# Reading a minibinder interface on the leucine-responsive regulatory protein

An arginine stood out at the binding site on the target, the leucine-responsive regulatory protein of Gammaproteobacteria. Projecting from a helix near a β-strand, it offered both a long stem for packing and a charged tip for hydrogen bonding. Its partner was a 79-residue minibinder.

Target sequence: MQKRIEALETQGIITGYTVRVKPGVEHNRIRAWMCVAVEGTKAQSVLQQLRGEPAVFTLHTTNGKWDILLEIRTDSLESFDKILGRIRRIAGISNTETSIQLSTHKA

Starting binder sequence: SKADVEGAELIIKEEEYLITFRLTFFLKKGRDTPITVVVKNDPEAIKRIVEIMKYLLRSNIESPEKYIKALEEVAKKHQ

The two are predicted to dock like this:
Amino acid sequence: MQKRIEALETQGIITGYTVRVKPGVEHNRIRAWMCVAVEGTKAQSVLQQLRGEPAVFTLHTTNGKWDILLEIRTDSLESFDKILGRIRRIAGISNTETSIQLSTHKA
Amino acid sequence: SKADVEGAELIIKEEEYLITFRLTFFLKKGRDTPITVVVKNDPEAIKRIVEIMKYLLRSNIESPEKYIKALEEVAKKHQ
């Protein structure tokens, strides 16, 4: 990523700063993947509720053990705690597993 | 929140290259829907996960001290 930003600045194109030049904001952020298992016929209701959550950045249906894969993006511990609480209370969810994203080595 | 949570369970499994933290909050209203967080064994990653889990515990249970102590011991061990 560093080379990409430098190349744009060398060419007189400034495109990256609005997304990737706020290290202080990124330091406080929490991003996580969550896998969700849903009871029987409740998938559409669960998806509709998840679509309404601002902290749910991506939302996908999957096959196999898990029914839904989503990415949580929050700017604070408080908002992370709150979205975890809201998701686990959605009727129709039978299980979740969350993996917190650590330092990003390739964006 | 504390109003919704009856209790918690914290399981920490330390392996050579992987530490697994499983934090489950038991809800007062009937449903046991655990939250599992899995992390790789790396000092900065462990420090960050411990910080997050301490916050979640303080926010959701009345007496988090024993869980926090266990988390802090793991963080100190892997500095």

All structures and binding changes here were computed from predicted interfaces, not measured. Each variant was compared with the parent sequence, the best design up to that point, and a replacement was carried forward only if it improved the prediction.

## The first helix and its surroundings

The bottom line on Y55L was much poorer predicted binding. Tyr55, on the binder's first helix, had rested against Leu77, Glu78 and Asp81 of a target helix. With leucine there, the binder could not be placed reliably, so the new contacts were unknown. A broad ring may have covered this surface better than a short, branched side chain.

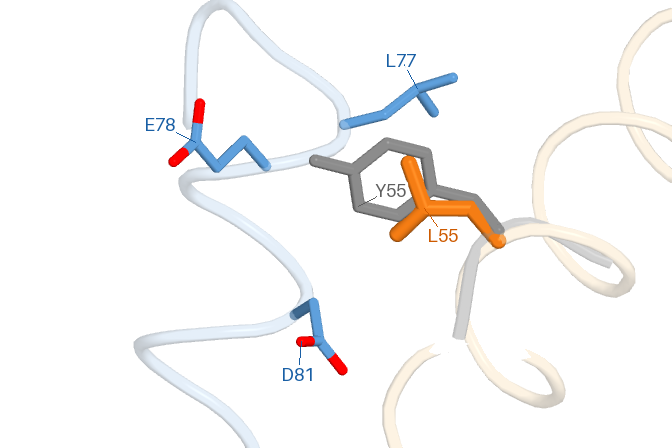
Y55L beside target Leu77, Glu78 and Asp81, with the old side chain gray, the new one orange and target residues blue. Throughout, dashed lines are the polar contacts of just the one model drawn; the text follows the consensus of the predictions, so the two can differ.

Variant Y55I was classified as strongly affinity-reducing in the prediction. Isoleucine, branched closer to the backbone than leucine, also left the binder's position uncertain. Hydrophobicity alone apparently could not reproduce the fit of tyrosine against the target helix.

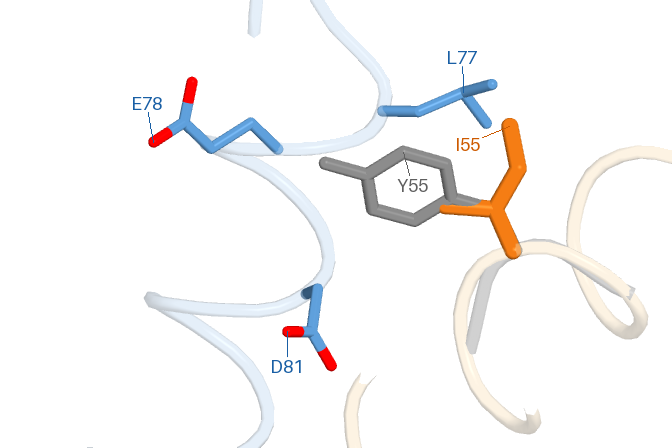
Y55I laid onto the parent's pose, near target Leu77, Glu78 and Asp81.

The computed verdict on L56N was reduced binding. Leu56, next along the binder helix, had touched target Asp81 and Leu84, and the variant gave no dependable arrangement. Asparagine is close to leucine in size, so its polar amide was the likely mismatch beside the target leucine.

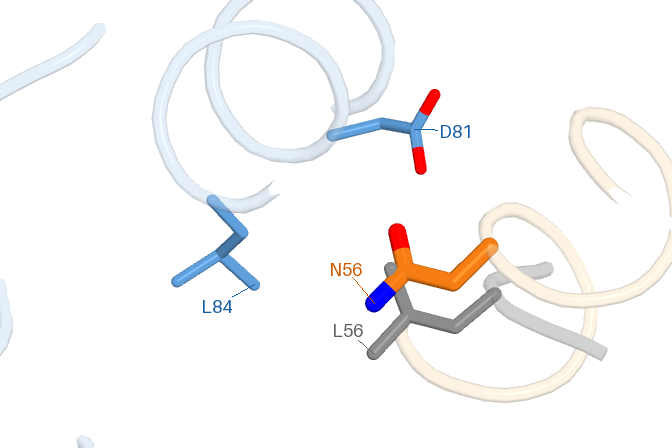
L56N beside target Asp81 and Leu84.

With N60H, the binder was predicted to grip the target worse. Asn60, farther along the same helix, had hydrogen-bonded to target Asp81 and to Arg88, the prominent arginine. Histidine kept only Asp81 as a partner. The binder also shifted, parting its Ile52 from target Phe80 and its Leu56 from target Leu84. The compact amide seemed better shaped to bridge the charged pair.

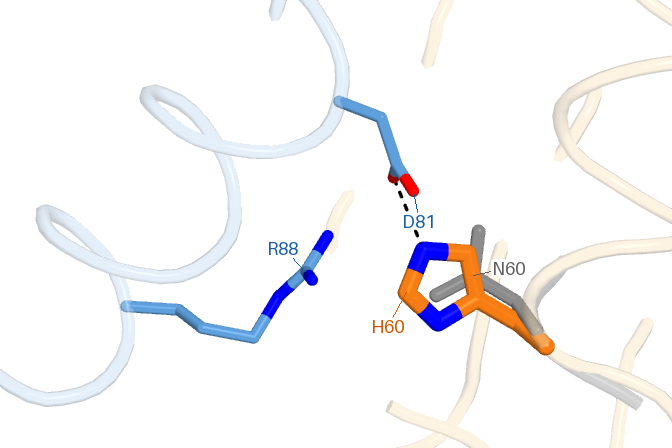
N60H near target Asp81 and Arg88, with the parent laid onto the new pose.

Under Y55W, the modelled affinity moved downward. Tryptophan still covered target Leu77, Glu78 and Asp81, and binder Arg31 gained a hydrogen bond to the backbone of target Ile93, so the contacts did not explain the decline. The penalty was milder than with leucine or isoleucine, suggesting that another aromatic ring was a partial substitute.

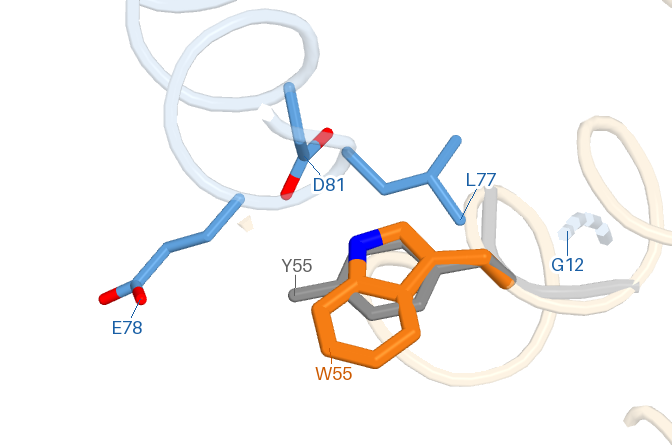
Y55W near target Leu77, Glu78 and Asp81, with the parent laid onto the new pose.

In the calculation, Y67F rendered the binder less sticky toward the target. Neither ring made a lasting target contact from this position on the second helix. Yet the binder moved, its Arg48 losing a hydrogen bond to the backbone of target His27 and its Ile52 leaving target Ile30. The tyrosine hydroxyl may have helped maintain the binder's own shape.

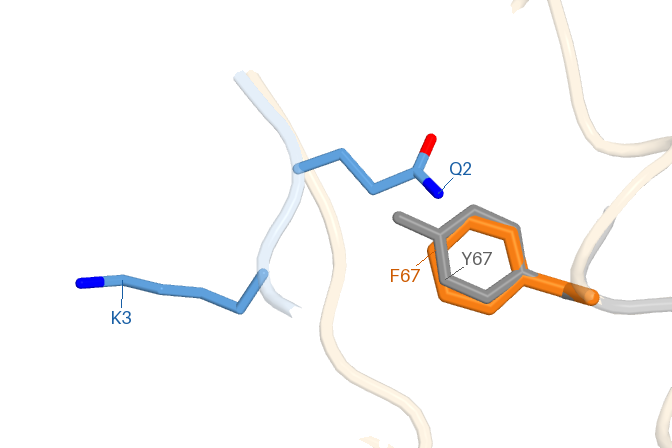
Y67F with target Gln2 and Lys3, the parent laid onto the new pose.

For Y55N, the bottom line was poorer predicted binding. A small amide replaced the ring that had lain against the target helix, and no trustworthy placement emerged. Asparagine nevertheless cost less than leucine or isoleucine, so size alone could not explain the series. A patch bearing target Glu78 and Asp81 may have preferred some polarity, which tyrosine combined with a broad face.

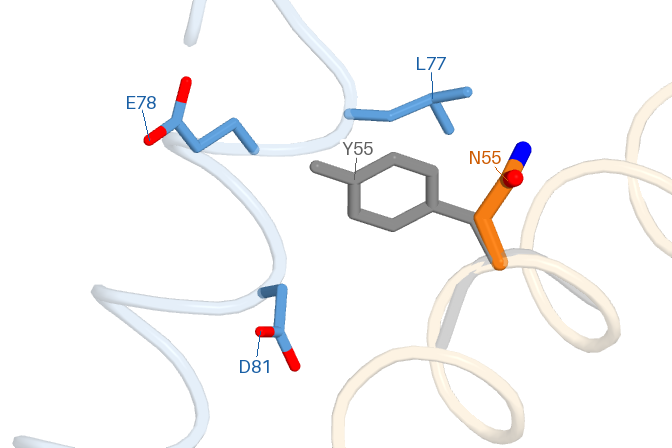
Y55N laid onto the parent's pose, near target Leu77, Glu78 and Asp81.

Variant A45L was classed as roughly neutral for predicted affinity. Ala45, on the first helix, had touched target Leu102, whereas the larger leucine found no consistent partner as the binder shifted. Binder Arg31 meanwhile gained packing and a hydrogen bond with target Ile93, perhaps offsetting the loss. Alanine stayed in the parent sequence.

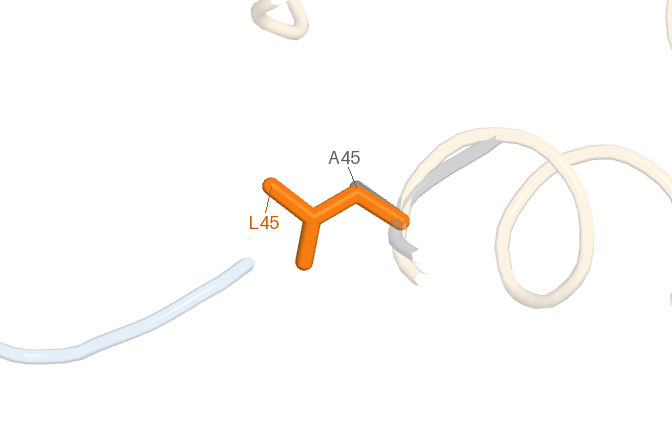
A45L with the parent laid onto the new pose and no target residue close enough to draw.

## The strands and the adjoining helix face

The computed verdict on L18N was improved binding. Neither residue at this position on the binder's second strand held a steady contact with the target, so the effect was presumably indirect. In the shifted complex, binder Asp4 gained a salt bridge to target Arg88, binder Arg31 hydrogen-bonded to the backbone of target Ile93, and binder Pro34 met target Thr96. L18N entered the parent sequence.

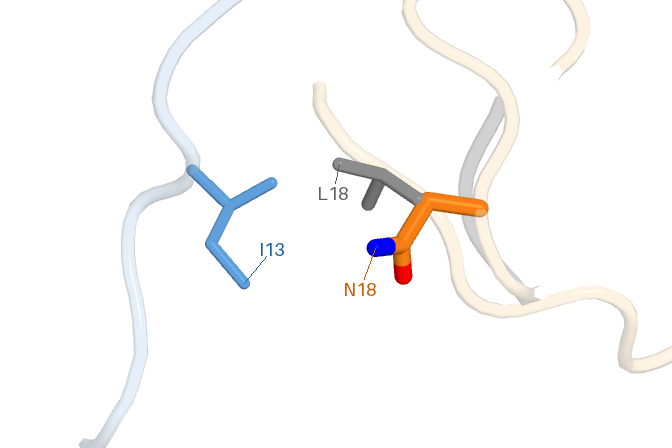
L18N with target Ile13, the parent laid onto the new pose.

With L56R, the binder was expected to grip the target far worse. In the new parent sequence, Leu56 nestled against target Phe80, Asp81 and Leu84. Arginine formed a salt bridge with Asp81, but lost Phe80 and brought its positive charge close to target Arg88. Contacts with target Thr96 and Glu97 also disappeared. Repulsion and poorer nonpolar packing probably outweighed the salt bridge, echoing the earlier difficulty with polar asparagine here.

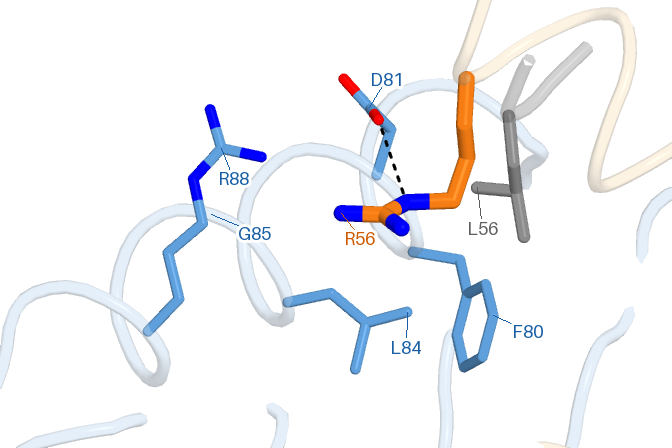
L56R among target Phe80, Asp81, Leu84 and Arg88.

Under P34Q, the predicted affinity moved sharply upward. Pro34 lay on the binder's third strand, touching target Thr96 and Glu97 and pairing backbone to backbone with target Thr98. Glutamine kept that pairing and extended it to Thr96, while the backbone of binder Asp32 gained hydrogen bonds to target Asn95 and Thr96. Some contacts were lost, including a salt bridge from binder Arg22 to target Glu97.

Proline has no backbone NH to donate to a neighboring strand. The gain therefore plausibly came from restoring that donor, more than from the glutamine side chain itself. P34Q was carried forward with L18N.

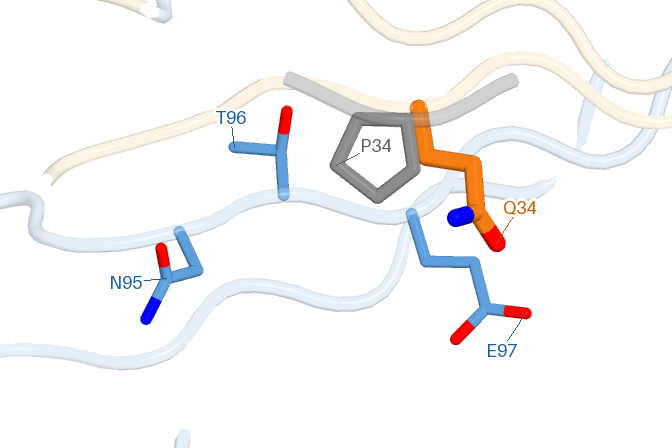
P34Q alongside target Asn95, Thr96 and Glu97.

I52A left the modelled binder less sticky toward the target. From the first helix, Ile52 had reached a hydrophobic cluster of target Ile30, Leu77 and Phe80, of which alanine reached only Leu77. The binder shifted, and its Leu56 lost target Leu84. New contacts near the target's N-terminus apparently did not make up for the underfilled cluster.

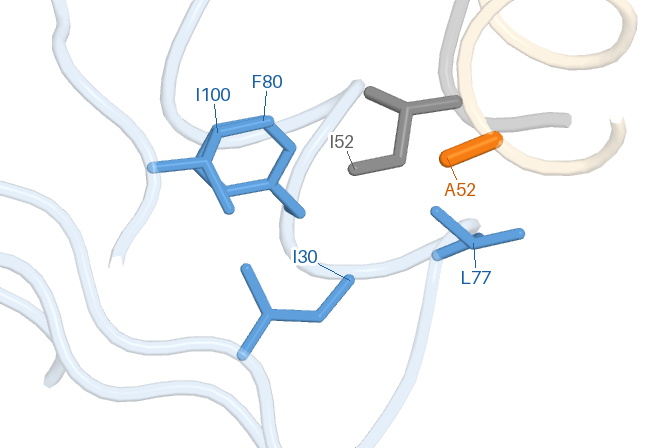
I52A among target Ile30, Leu77, Phe80 and Ile100.

The bottom line on R31Y was improved predicted binding. Early in the third strand, binder Arg31 had leaned on target Ser94. Tyrosine lay against both Ser94 and Asn95 of the target and hydrogen-bonded to its Glu39. Binder Lys29 also gained hydrogen bonds to the target backbone at Arg88 and Ile93, and binder Ser59 bonded to target Asp81. A rigid ring with a polar tip seemed to suit this polar surface, and R31Y joined the parent sequence.

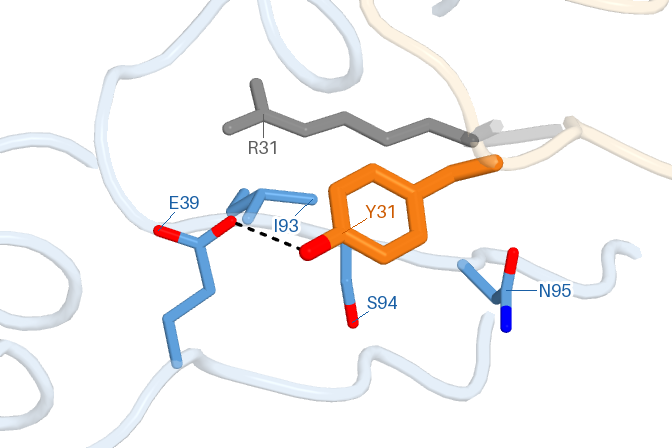
R31Y near target Glu39, Ile93, Ser94 and Asn95.

Variant Y31S fell into the affinity-reducing class in the prediction. Serine touched target Ser94 and hydrogen-bonded to its backbone, but gave up tyrosine's contacts with target Glu39 and Asn95. Backbone pairing between binder Thr36 and target Ile100 was lost too. A hydroxyl apparently did not suffice without the reach and surface of the ring.

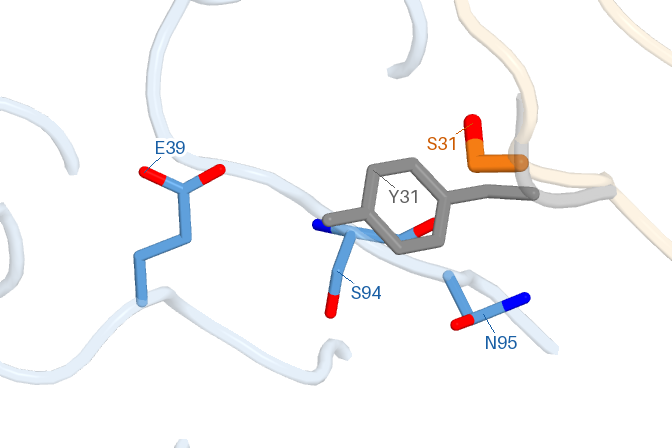
Y31S near target Glu39, Ser94 and Asn95.

The modelled verdict on I52F was reduced binding. Phenylalanine kept target Leu77 and Phe80 but traded target Ile30 for Ile100. As the binder moved, its Thr33 left target Arg88 and its Ile49 left target Leu102. Since both alanine and phenylalanine fared worse, the cluster seemed to favor a hydrophobic side chain of intermediate size.

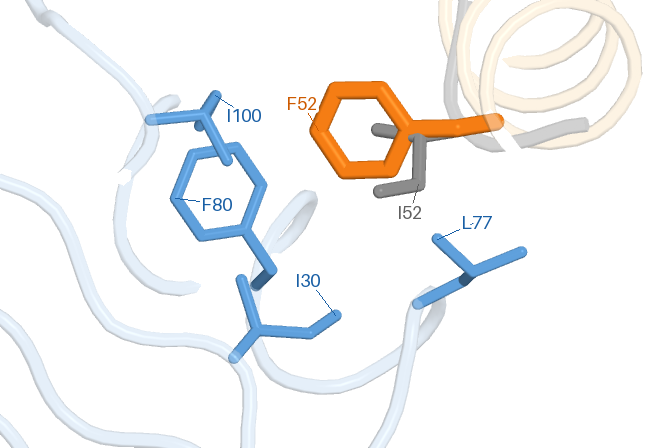
I52F among target Ile30, Leu77, Phe80 and Ile100.

## Along the paired strand

With V37F, the computed grip on the target became far worse. Val37, on the binder's third strand, had contacted target Ile100 and Leu102, and phenylalanine retained only Ile100. The binder shifted, breaking hydrogen bonds from its Tyr31 to target Glu39 and from its Asp32 to target Asn95, while Tyr31 turned to target Arg88. Extra bulk at one end of the strand seemed to disturb the other.

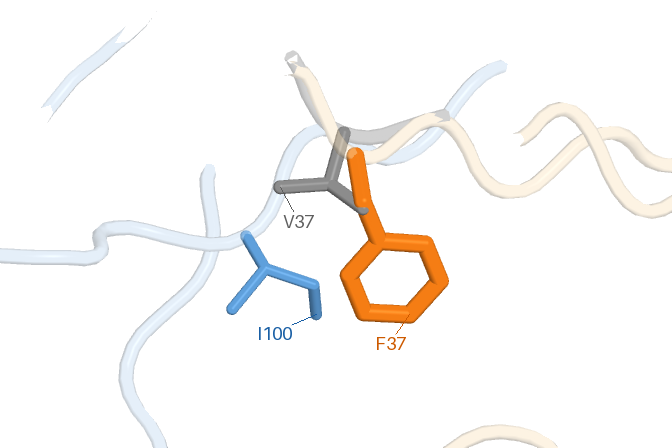
V37F beside target Ile100, with the parent laid onto the new pose.

Under D32N, the predicted affinity hardly moved. Asparagine preserved the hydrogen bonds to target Asn95 and Thr96, which used the binder's backbone and so probably depended little on side-chain charge. In the altered pose, binder Lys29 exchanged its bonds to the target backbone for a salt bridge with target Glu39. The parent sequence kept Asp32.

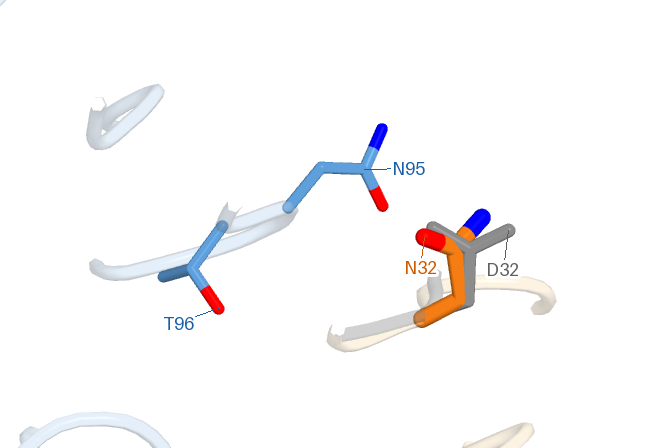
D32N beside target Asn95 and Thr96, with the parent laid onto the new pose.

V39E was predicted to make the binder much less sticky toward the target. Like valine, glutamate touched target Leu102 from the far end of the third strand. However, the complex rearranged: binder Tyr31 lost target Glu39, and binder Asp32 lost target Asn95 and Thr96. A carboxylate is costly to withdraw from water, which may have made it a poor neighbor for the leucine.

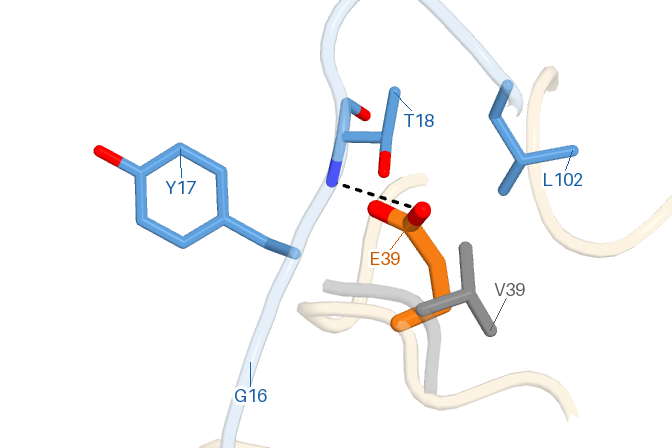
V39E near target Gly16, Tyr17, Thr18 and Leu102, with the parent laid onto the new pose.

For I35T, the bottom line was poorer computed binding. Binder Ile35 had spanned the target's helix and strand, touching Leu84, Thr98 and Ile100. Threonine held the strand residues but lost Leu84, and binder Tyr31 again exchanged target Glu39 for Arg88. Both side chains are β-branched and suit a strand, so isoleucine's longer, nonpolar reach was the likely difference.

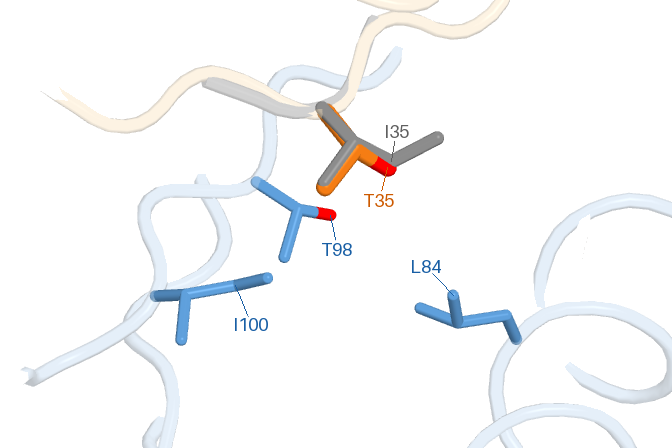
I35T among target Leu84, Thr98 and Ile100.

## The interface as a whole

The best design combined L18N, P34Q and R31Y. It was predicted to bind far better than the starting sequence, and its interface was modelled with confidence.

Final binder sequence: SKADVEGAELIIKEEEYNITFRLTFFLKKGYDTQITVVVKNDPEAIKRIVEIMKYLLRSNIESPEKYIKALEEVAKKHQ

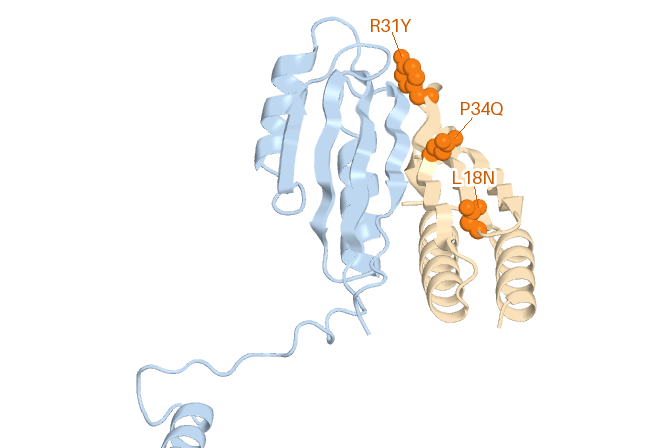
The final complex, with the target pale blue, the binder pale orange and the side chains from L18N, P34Q and R31Y as orange spheres.

The predictions favored a binder strand whose backbone could hydrogen-bond along the target from Asn95 to Ile100, with glutamine preferred over proline at binder position 34. On that strand they favored Tyr31 reaching target Glu39, Ile35 reaching target Leu84, and compact, nonpolar Val37 and Val39 beside target Leu102. Binder position 32 accepted either aspartate or asparagine.

On the binder's first helix, they favored medium-sized hydrophobic residues at positions 52 and 56, tyrosine at 55, and asparagine at 60 to bridge target Asp81 and Arg88. Away from direct contact, binder Asn18 and Tyr67 were preferred for less certain reasons. The features to avoid, judging by the largest predicted losses, were a branched aliphatic side chain at binder position 55, a bulky ring at 37, a positive charge at 56 near target Arg88, and a negative charge at 39 against target Leu102.